The target is CysQ, a 3'(2'),5'-bisphosphate nucleotidase from Alphaproteobacteria. The site combines its N-terminal helical region with the end of another helix and the loop that follows, a surface of hydrophobic side chains bordered by charged and polar ones. The binder is a helical minibinder of 78 residues.

Target sequence: MSINKFLNIKLLETVGMVSINAGKAVMDVYKEDFQVEEKSPNHPVTKADMISHTIIKNSLENLLPDTFFFSEESEEISWQERQKWKNYWLVDPLDGTKEFIKRNGEFTINIALINEFKPILGVVYAPYTSKIYLAATGYGAYLKNATVTEKFLSLDDNCKLKKVNTFEKLDELRVVSSRSHKNNEKMKKWLSLQNKYRLIYSGSSIKFCLIAEGKADIYPRFRPTSEWDTAAGHCILKEAGGNVKDLENNEIQYNNKESVINPEFIASRY

Starting binder sequence: LTEQQERGLLKQLDLFARNVSDVTEIYAKAREAANAGDREGAIQILRDMAKKYGLSQEDFENIREMFFYLHELALAKQ

Predicted starting complex, target first:
């Protein structure tokens, strides 16, 4: 079944609205007054995770034929079953749980559609900042402001991102990293090999989106990530002219191995 | 997919893009009826949706065809 026939702007707008609807529920939990700084089964972040997961699943799991649903909150699925999937939704219902708990607003909802190891649709929604990033293979990447009260999402050329691989290379490399990753020994070594750079700190999948937006150049990642952490941002960056490659210079693929843990990677506008 | 099923899926995507929350809920109710063996109830829910969103008879028929195809695929996943 060729899913690409149905990959279009209407599908992208639909998935974008699904992420906004989930973001509303996440923000309702976020506005609750909580003092617990550690994740627990009863912490509001756990409720936000599950509500987001449920909203996204209910909207997407039966939307397209021959398309499965897999999220961080999904029940375990055997590799024997999962390796047969050609098309599936790959979802992180709340990326950046540390950012959610710390109240810094740098958490996202990540929705990707995977076709034969590649992310062909991606949505990264930051409900606190009201920024939605969207992409579909062949349609480009988009950035729009959308609060959680948005009821309709319309994409046009005014919100389409320019290709970041066509921009002039700057003397100073803008390196985006999470705040905790800067202390990683491989990261320190990698940075020591760069001529001129400055660090931009950001949480969650926003790091891919900053590159796609032209506000950063490169995101080296030497700490583990799961496939649902990267797939949506990967699609967005790819459609904006960038790439996400492992340390052997191969594009990151999805569902091509039993583990859901990504190899180390470098996301780049180059 | 048949040509009818393809047209039904494209119209379904149009409907979802108009109002994701409402259309998701309508489809969930239609699937609940179909799961309970109430095929005519599911069809009536879809017909009421078609009227609500101003769909032609042809668009309604294509969406109905696609709905039951997706329902059968969902049952096969269980």
């Amino acid at each position: 079944m060729s899913i690409n026939k149905f990959l279009n702007i209407k599908l992208l707008e639909t998935v974008g609205m699904v992420s906004i609807n989930a973001g509303k529920a996440v923000m309702d939990v976020y506005k609750e007054d909580f003092q617990v700084e550690e994740k627990s089964p009863n912490h509001p972040v756990t409720k936000a995770d599950m509500i987001s997961h449920t909203i996204i699943k209910n909207s997407l799991e039966n939307l397209l034929p021959d398309t499965f649903f897999f999220s961080e909150e999904s029940e375990e699925i055997s590799w024997q079953e999962r390796q047969k999937w050609k098309n599936y939704w790959l979802v992180d219902p709340l990326d950046g749980t540390k950012e959610f708990i710390k109240r810094n607003g740098e958490f996202t909802i990540n929705i990707a559609l995977i076709n034969e190891f590649k992310p062909i649709l991606g949505v990264v929604y930051a409900p606190y900042t009201s920024k939605i990033y969207l992409a579909a293979t062949g349609y480009g990447a988009y950035l729009k402001n959308a609060t959680v009260t948005e009821k309709f999402l319309s994409l046009d050329d005014n919100c389409k991102l320019k290709k970041v691989n066509t921009f002039e290379k700057l003397d100073e490399l803008r390196v985006v990293s999470s705040r905790s990753h800067k202390n990683n020994e491989k990261m320190k070594k990698w940075l020591s090999l760069q001529n001129k750079y400055r660090l931009i700190y950001s949480g969650s999948s926003i790091k891919f989106c900053l590159i796609a937006e032209g506000k950063a150049d490169i995101y080296p990642r030497f700490r583990p990530t799961s496939e649902w952490d990267t797939a949506a941002g990967h699609c967005i960056l790819k459609e904006a002219g960038g790439n996400v490659k492992d340390l052997e210079n191969n594009e990151i693929q999805y569902n091509n191995k039993e583990s859901v843990i990504n190899p180390e990677f470098i996301a780049s506008r180059y | 997919l048949t040509e009818q099923q393809e047209r039904g899926l494209l119209k379904q995507l149009d409907l979802f893009a108009r109002n994701v929350s409402d259309v998701t809920e309508i489809y969930a109710k239609a699937r609940e009826a179909a799961n309970a063996g109430d095929r005519e109830g599911a069809i009536q829910i879809l017909r009421d949706m078609a009227k609500k969103y101003g769909l032609s008879q042809e668009d309604f028929e294509n969406i109905r065809e696609m709905f039951f195809y997706l329902h059968e695929l969902a049952l096969a996943k269980q």

All structures and outcomes here are model predictions, not experimental measurements.

At the start, binder helix 1 lies across target F6, K10, T14 and L63. Helix 2 reaches target M17, N21, S59 and N62, while helix 4 follows the target from P65 to F68. Each design makes replacements in the incumbent, the best design so far, and is compared with it.

## Design 1: position 73

L73→R is predicted to strengthen binding. The leucine, on helix 4, rests against target P65, whereas the arginine forms a salt bridge with the neighbouring D66. Binder L70 also picks up target L64. A polar side chain probably suits this acidic edge of the loop better than a purely hydrophobic one. R73 is carried forward.

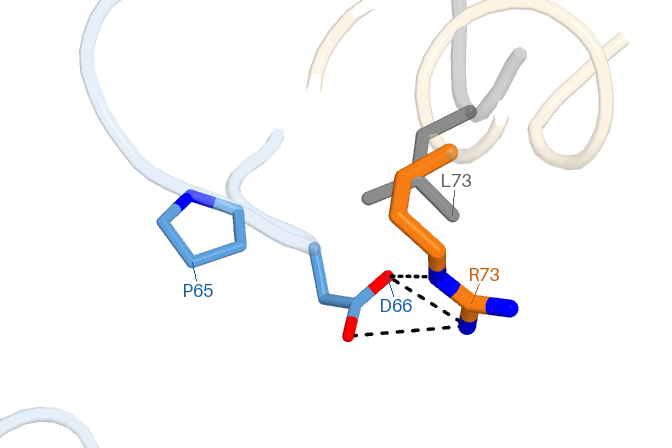
L73→R beside target P65 and D66, with the old side chain in gray, the new one in orange and target residues in blue. Dashes in these pictures mark polar contacts in a single prediction; a bond that most other predictions lack is treated as absent in the text.

## Design 2: positions 16 and 77

Together, F16→W and K77→Y are strongly disfavored by the calculation. On helix 1, the tryptophan meets the same target residues as the phenylalanine, T14 and L63. On helix 4, the tyrosine stays against target F68 but trades the lysine's hydrogen bond to the target T67 backbone for one to D66. Binder L10, A17 and L70 all lose some packing. The larger rings may disturb the fit, though neither can be blamed alone. The incumbent stays.

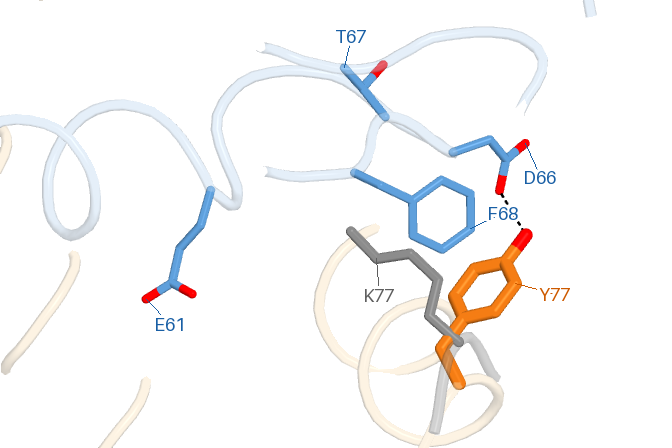
K77→Y with target E61, D66, T67 and F68.

## Design 3: positions 9, 12 and 73

The combination of L9→F, Q12→M and R73→L is predicted to weaken binding. On helix 1, the phenylalanine keeps target F6 and L64 but leaves P65, and the methionine cannot make the glutamine's hydrogen bond to the target L63 backbone. Leucine at 73 gives up the salt bridge and returns to target P65. The binder shifts, drawing its L13 toward target K10 and T14 while its E6 and L10 leave target F6. Undoing the earlier gain at 73 plausibly contributes, and none of these replacements is kept.

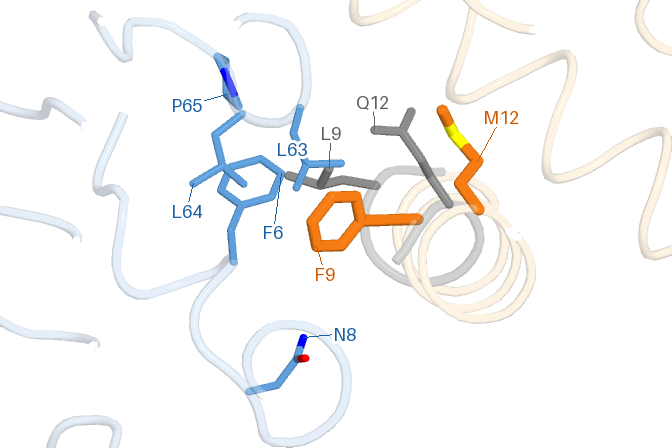
L9→F and Q12→M with target F6, N8, L63, L64 and P65.

## Design 4: positions 14, 73 and 77

The calculation heavily disfavors D14→Q, R73→I and K77→M as a set. On helix 1, the glutamine still touches target K10, but without the aspartate's salt bridge. The isoleucine only grazes target P65 and D66, and the methionine retains target F68 while losing the hydrogen bond to T67. Binder A17 also lets go of target K10 and T14. Removing several charged groups with good partners is a likely cause, although their shares cannot be separated. The incumbent stands.

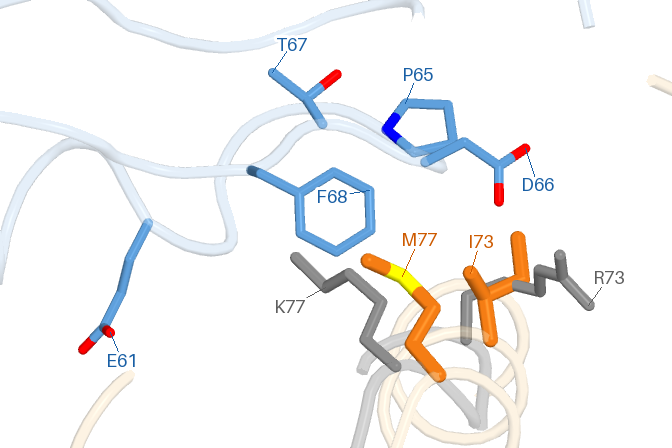
K77→M and R73→I with target E61 and P65 through F68.

## Design 5: positions 13 and 17

With L13→Q and A17→E, both on helix 1, predicted binding is about unchanged. The leucine touches target L11 and L63; the glutamine leaves L11 but adds a hydrogen bond to the L63 backbone. The glutamate turns the alanine's contact with target K10 into a salt bridge, yet loses the backbone hydrogen bond to target T14 and sits near the like charge of target E13. Gains and costs may simply cancel, and the pair is not adopted.

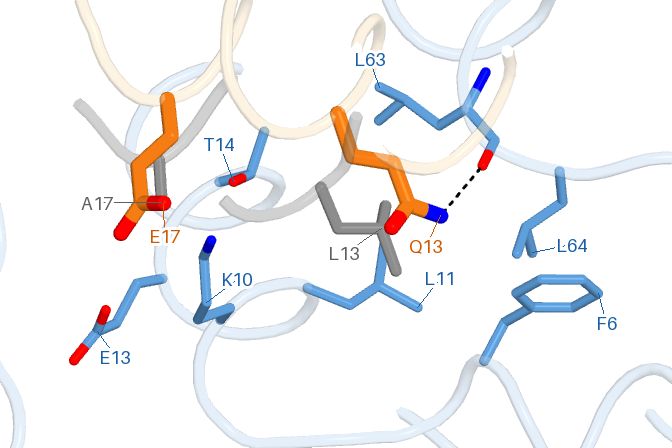
L13→Q and A17→E among target residues including K10, L11, E13, T14 and L63.

## Design 6: positions 20 and 31

V20→N and R31→T, on helix 2, are predicted to weaken binding greatly. The valine sits against target T14 and M17; the asparagine keeps M17 and hydrogen bonds to target N21. The short threonine loses the arginine's contact with target N62, and binder T24 comes off target S59. The new hydrogen bond apparently does not repay the lost packing, though either replacement could be the main cost. Both are discarded.

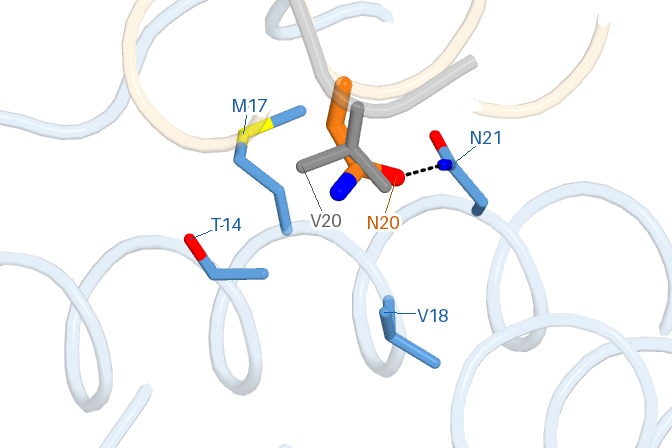
V20→N with target T14, M17, V18 and N21.

## Design 7: positions 12 and 21

Q12→F with S21→E is disfavored by the calculation. Each exchanges a hydrogen bond for simple contact, at target L63 for position 12 and at target N21 for position 21 on helix 2. Helix 1 gains contact with target K10 and T14 but loses some with F6 and L64. The missing hydrogen bonds may explain the result, but neither is tested alone. The incumbent is retained.

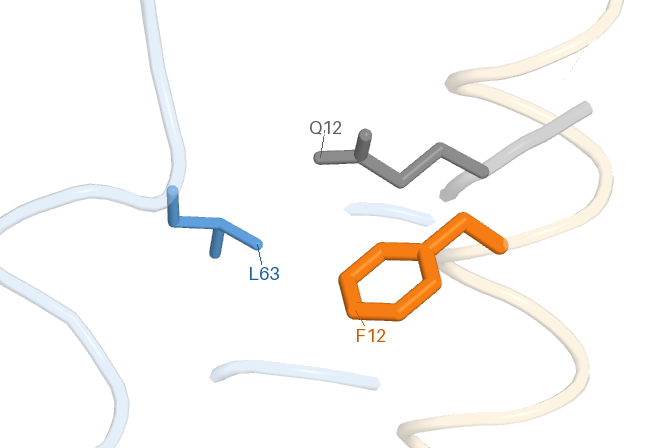
Q12→F beside target L63.

## Design 8: positions 9 and 10

The calculation favors L9→F together with L10→D. As before, the phenylalanine lies against target F6 and L64 and gives up P65. Position 10 changes partners, from target F6 to a salt bridge with target K10. Binder L13 gains target K10 and T14, and binder V20 gains target V18, while binder E6 and Q12 lose their polar links. Another acid beside the target lysine makes chemical sense, but the credit belongs to the pair. Both enter the incumbent.

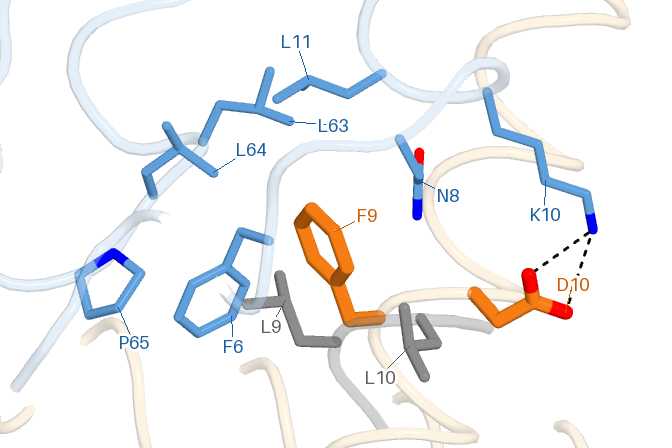
L9→F and L10→D among target residues including F6, K10, L64 and P65.

## Design 9: position 74

A74→H makes no appreciable difference to predicted binding. The alanine, on helix 4, scarcely reaches target N62, and the histidine is long enough to hydrogen bond to it. Meanwhile binder L1 loses target M1, and binder K77 loses target D66. The new bond may be worth little more than the bonds to water it displaces. Alanine stays.

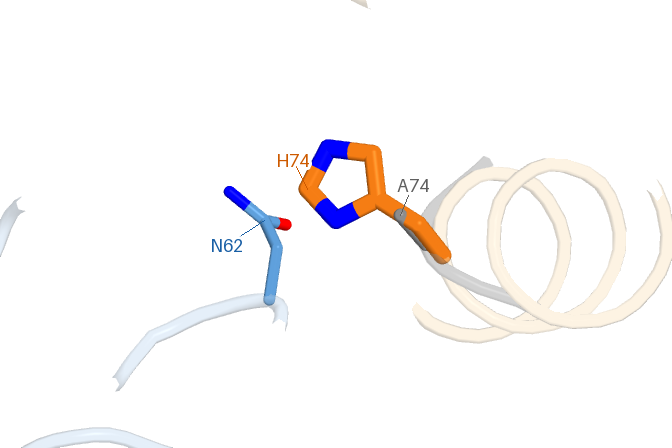
A74→H beside target N62.

## Design 10: position 73

R73→N comes out about level with the incumbent in the calculation. The asparagine keeps the arginine's contact with target P65 but has no salt bridge to D66. Elsewhere, binder A17 gains target T14 and binder R18 gains target F152. The salt bridge therefore looks dispensable, at least with a small polar residue in its place. R73 is retained.

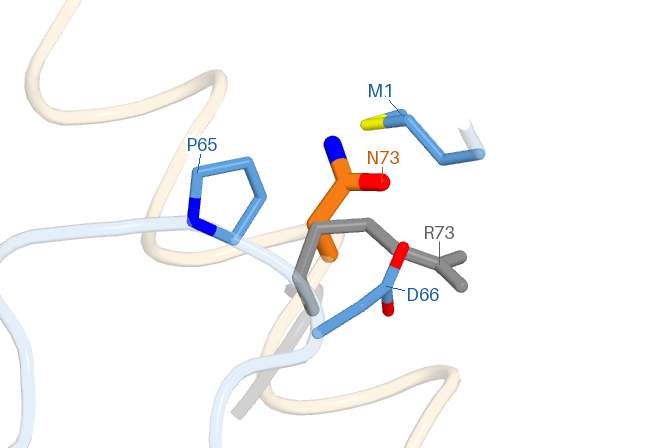
R73→N with target M1, P65 and D66.

## Design 11: positions 6, 12 and 27

E6→L, Q12→M and Y27→H are jointly predicted to strengthen binding. On helix 1, the leucine brushes target K5 and F6, where the glutamate no longer has a lasting partner, and the methionine drops the glutamine's faint contact with target L63. Neither residue at 27, on helix 2, engages the target consistently. These local contacts do not explain the gain. It may be indirect, since binder D14, A17 and R18 settle against target K10, T14 and F152 respectively, although binder T24 loses packing with target S59. All three replacements are carried forward.

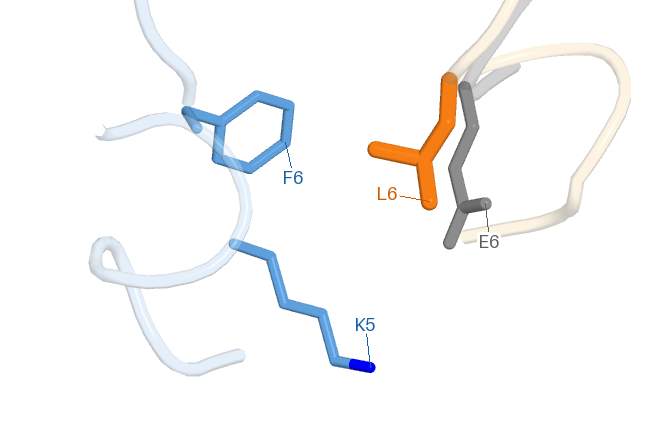
E6→L with target K5 and F6.

## Design 12: positions 18 and 73

R18→K with R73→L is predicted to weaken binding sharply. At the end of helix 1, the arginine lies against target F152, whereas the lysine merely skims target K151. Leucine at 73 keeps target P65 but cannot pair with D66, and binder D10 also loses its salt bridge to target K10. The result agrees with leucine's earlier showing at 73, so the cost of the lysine itself is uncertain. Both arginines stay.

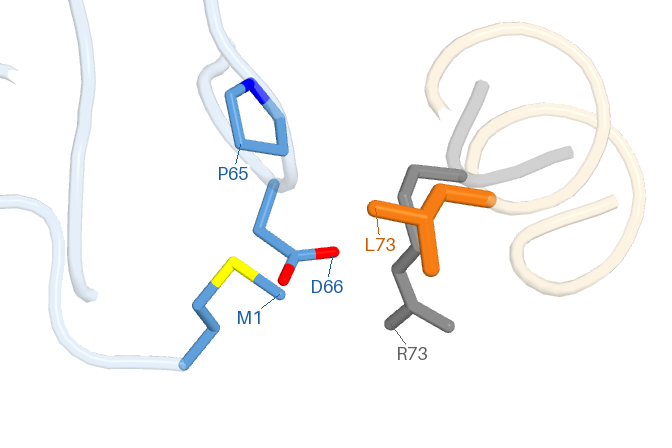
R73→L with target M1, P65 and D66.

## Design 13: positions 1 and 74

The calculation is essentially indifferent to L1→I with A74→H. In the binder's N-terminal loop, the isoleucine keeps target F6 but loses M1. The histidine again hydrogen bonds to target N62, which the alanine hardly reaches, and again there is no net benefit. Neither is adopted.

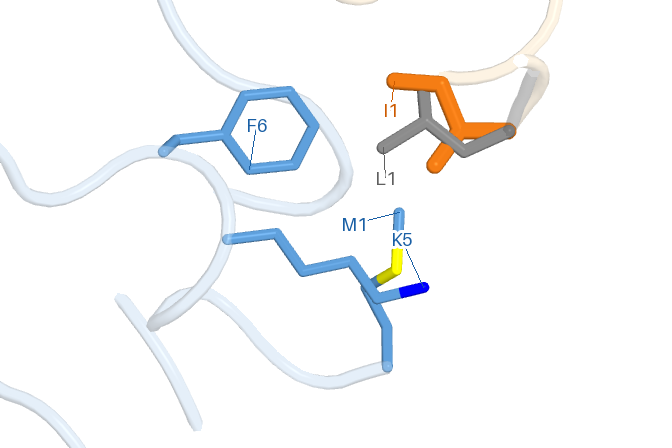
L1→I with target M1, K5 and F6.

## Design 14: positions 66 and 73

M66→V and R73→Q, both on helix 4, are disfavored by the calculation. The shorter valine loses the methionine's contact with target F6. The glutamine stays on target P65 without the salt bridge to D66, and binder L70 loses target L63. Since asparagine is tolerated at 73, suspicion falls on the valine, but the two amides need not behave alike. The incumbent is unchanged.

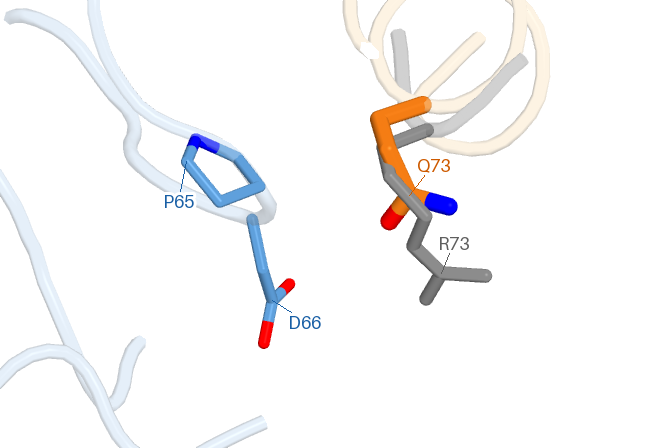
R73→Q with target P65 and D66.

## What the target wants

The best overall is design 11, which carries E6→L, L9→F, L10→D, Q12→M, Y27→H and L73→R. The calculation favors it by a wide margin over the start and models its interface with confidence.

Final binder sequence: LTEQQLRGFDKMLDLFARNVSDVTEIHAKAREAANAGDREGAIQILRDMAKKYGLSQEDFENIREMFFYLHERALAKQ

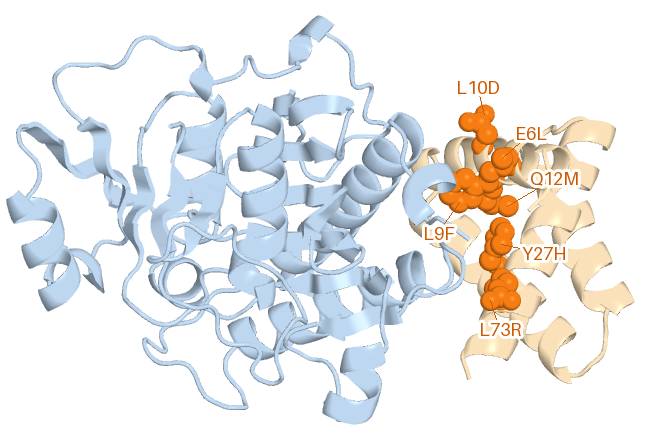
The final complex, with the target in pale blue, the binder in pale orange and side chains that differ from the start as orange spheres.

The predictions favor a hydrophobic centre. Binder L1, F9 and M66 gather around target F6; binder L13, F16, A17 and V20 cover the target helix from K10 to N21; and binder L70 lies over target L63, L64 and P65. Much of this is inherited from the start and never tested singly.

Around that centre, they favor well-matched polar side chains: acids at binder 10 and 14 for target K10, small hydroxyl residues at 21 and 24 for target N21 and S59, and long basic residues at 18, 31 and 77 for target F152, N62 and the T67–F68 segment. The clearest evidence is at binder 73, beside target P65 and D66, where arginine is favored over leucine and asparagine does about as well as arginine.

The predictions argue against an aliphatic residue at 73. Less certainly, because the replacements come in groups, they argue against bulkier aromatics at 16 and 77, a polar residue at 20, shorter side chains at 31 and 66, and stripping several paired charges at once. An added hydrogen bond or salt bridge is no guarantee of a predicted gain, particularly when it costs packing or brings like charges together.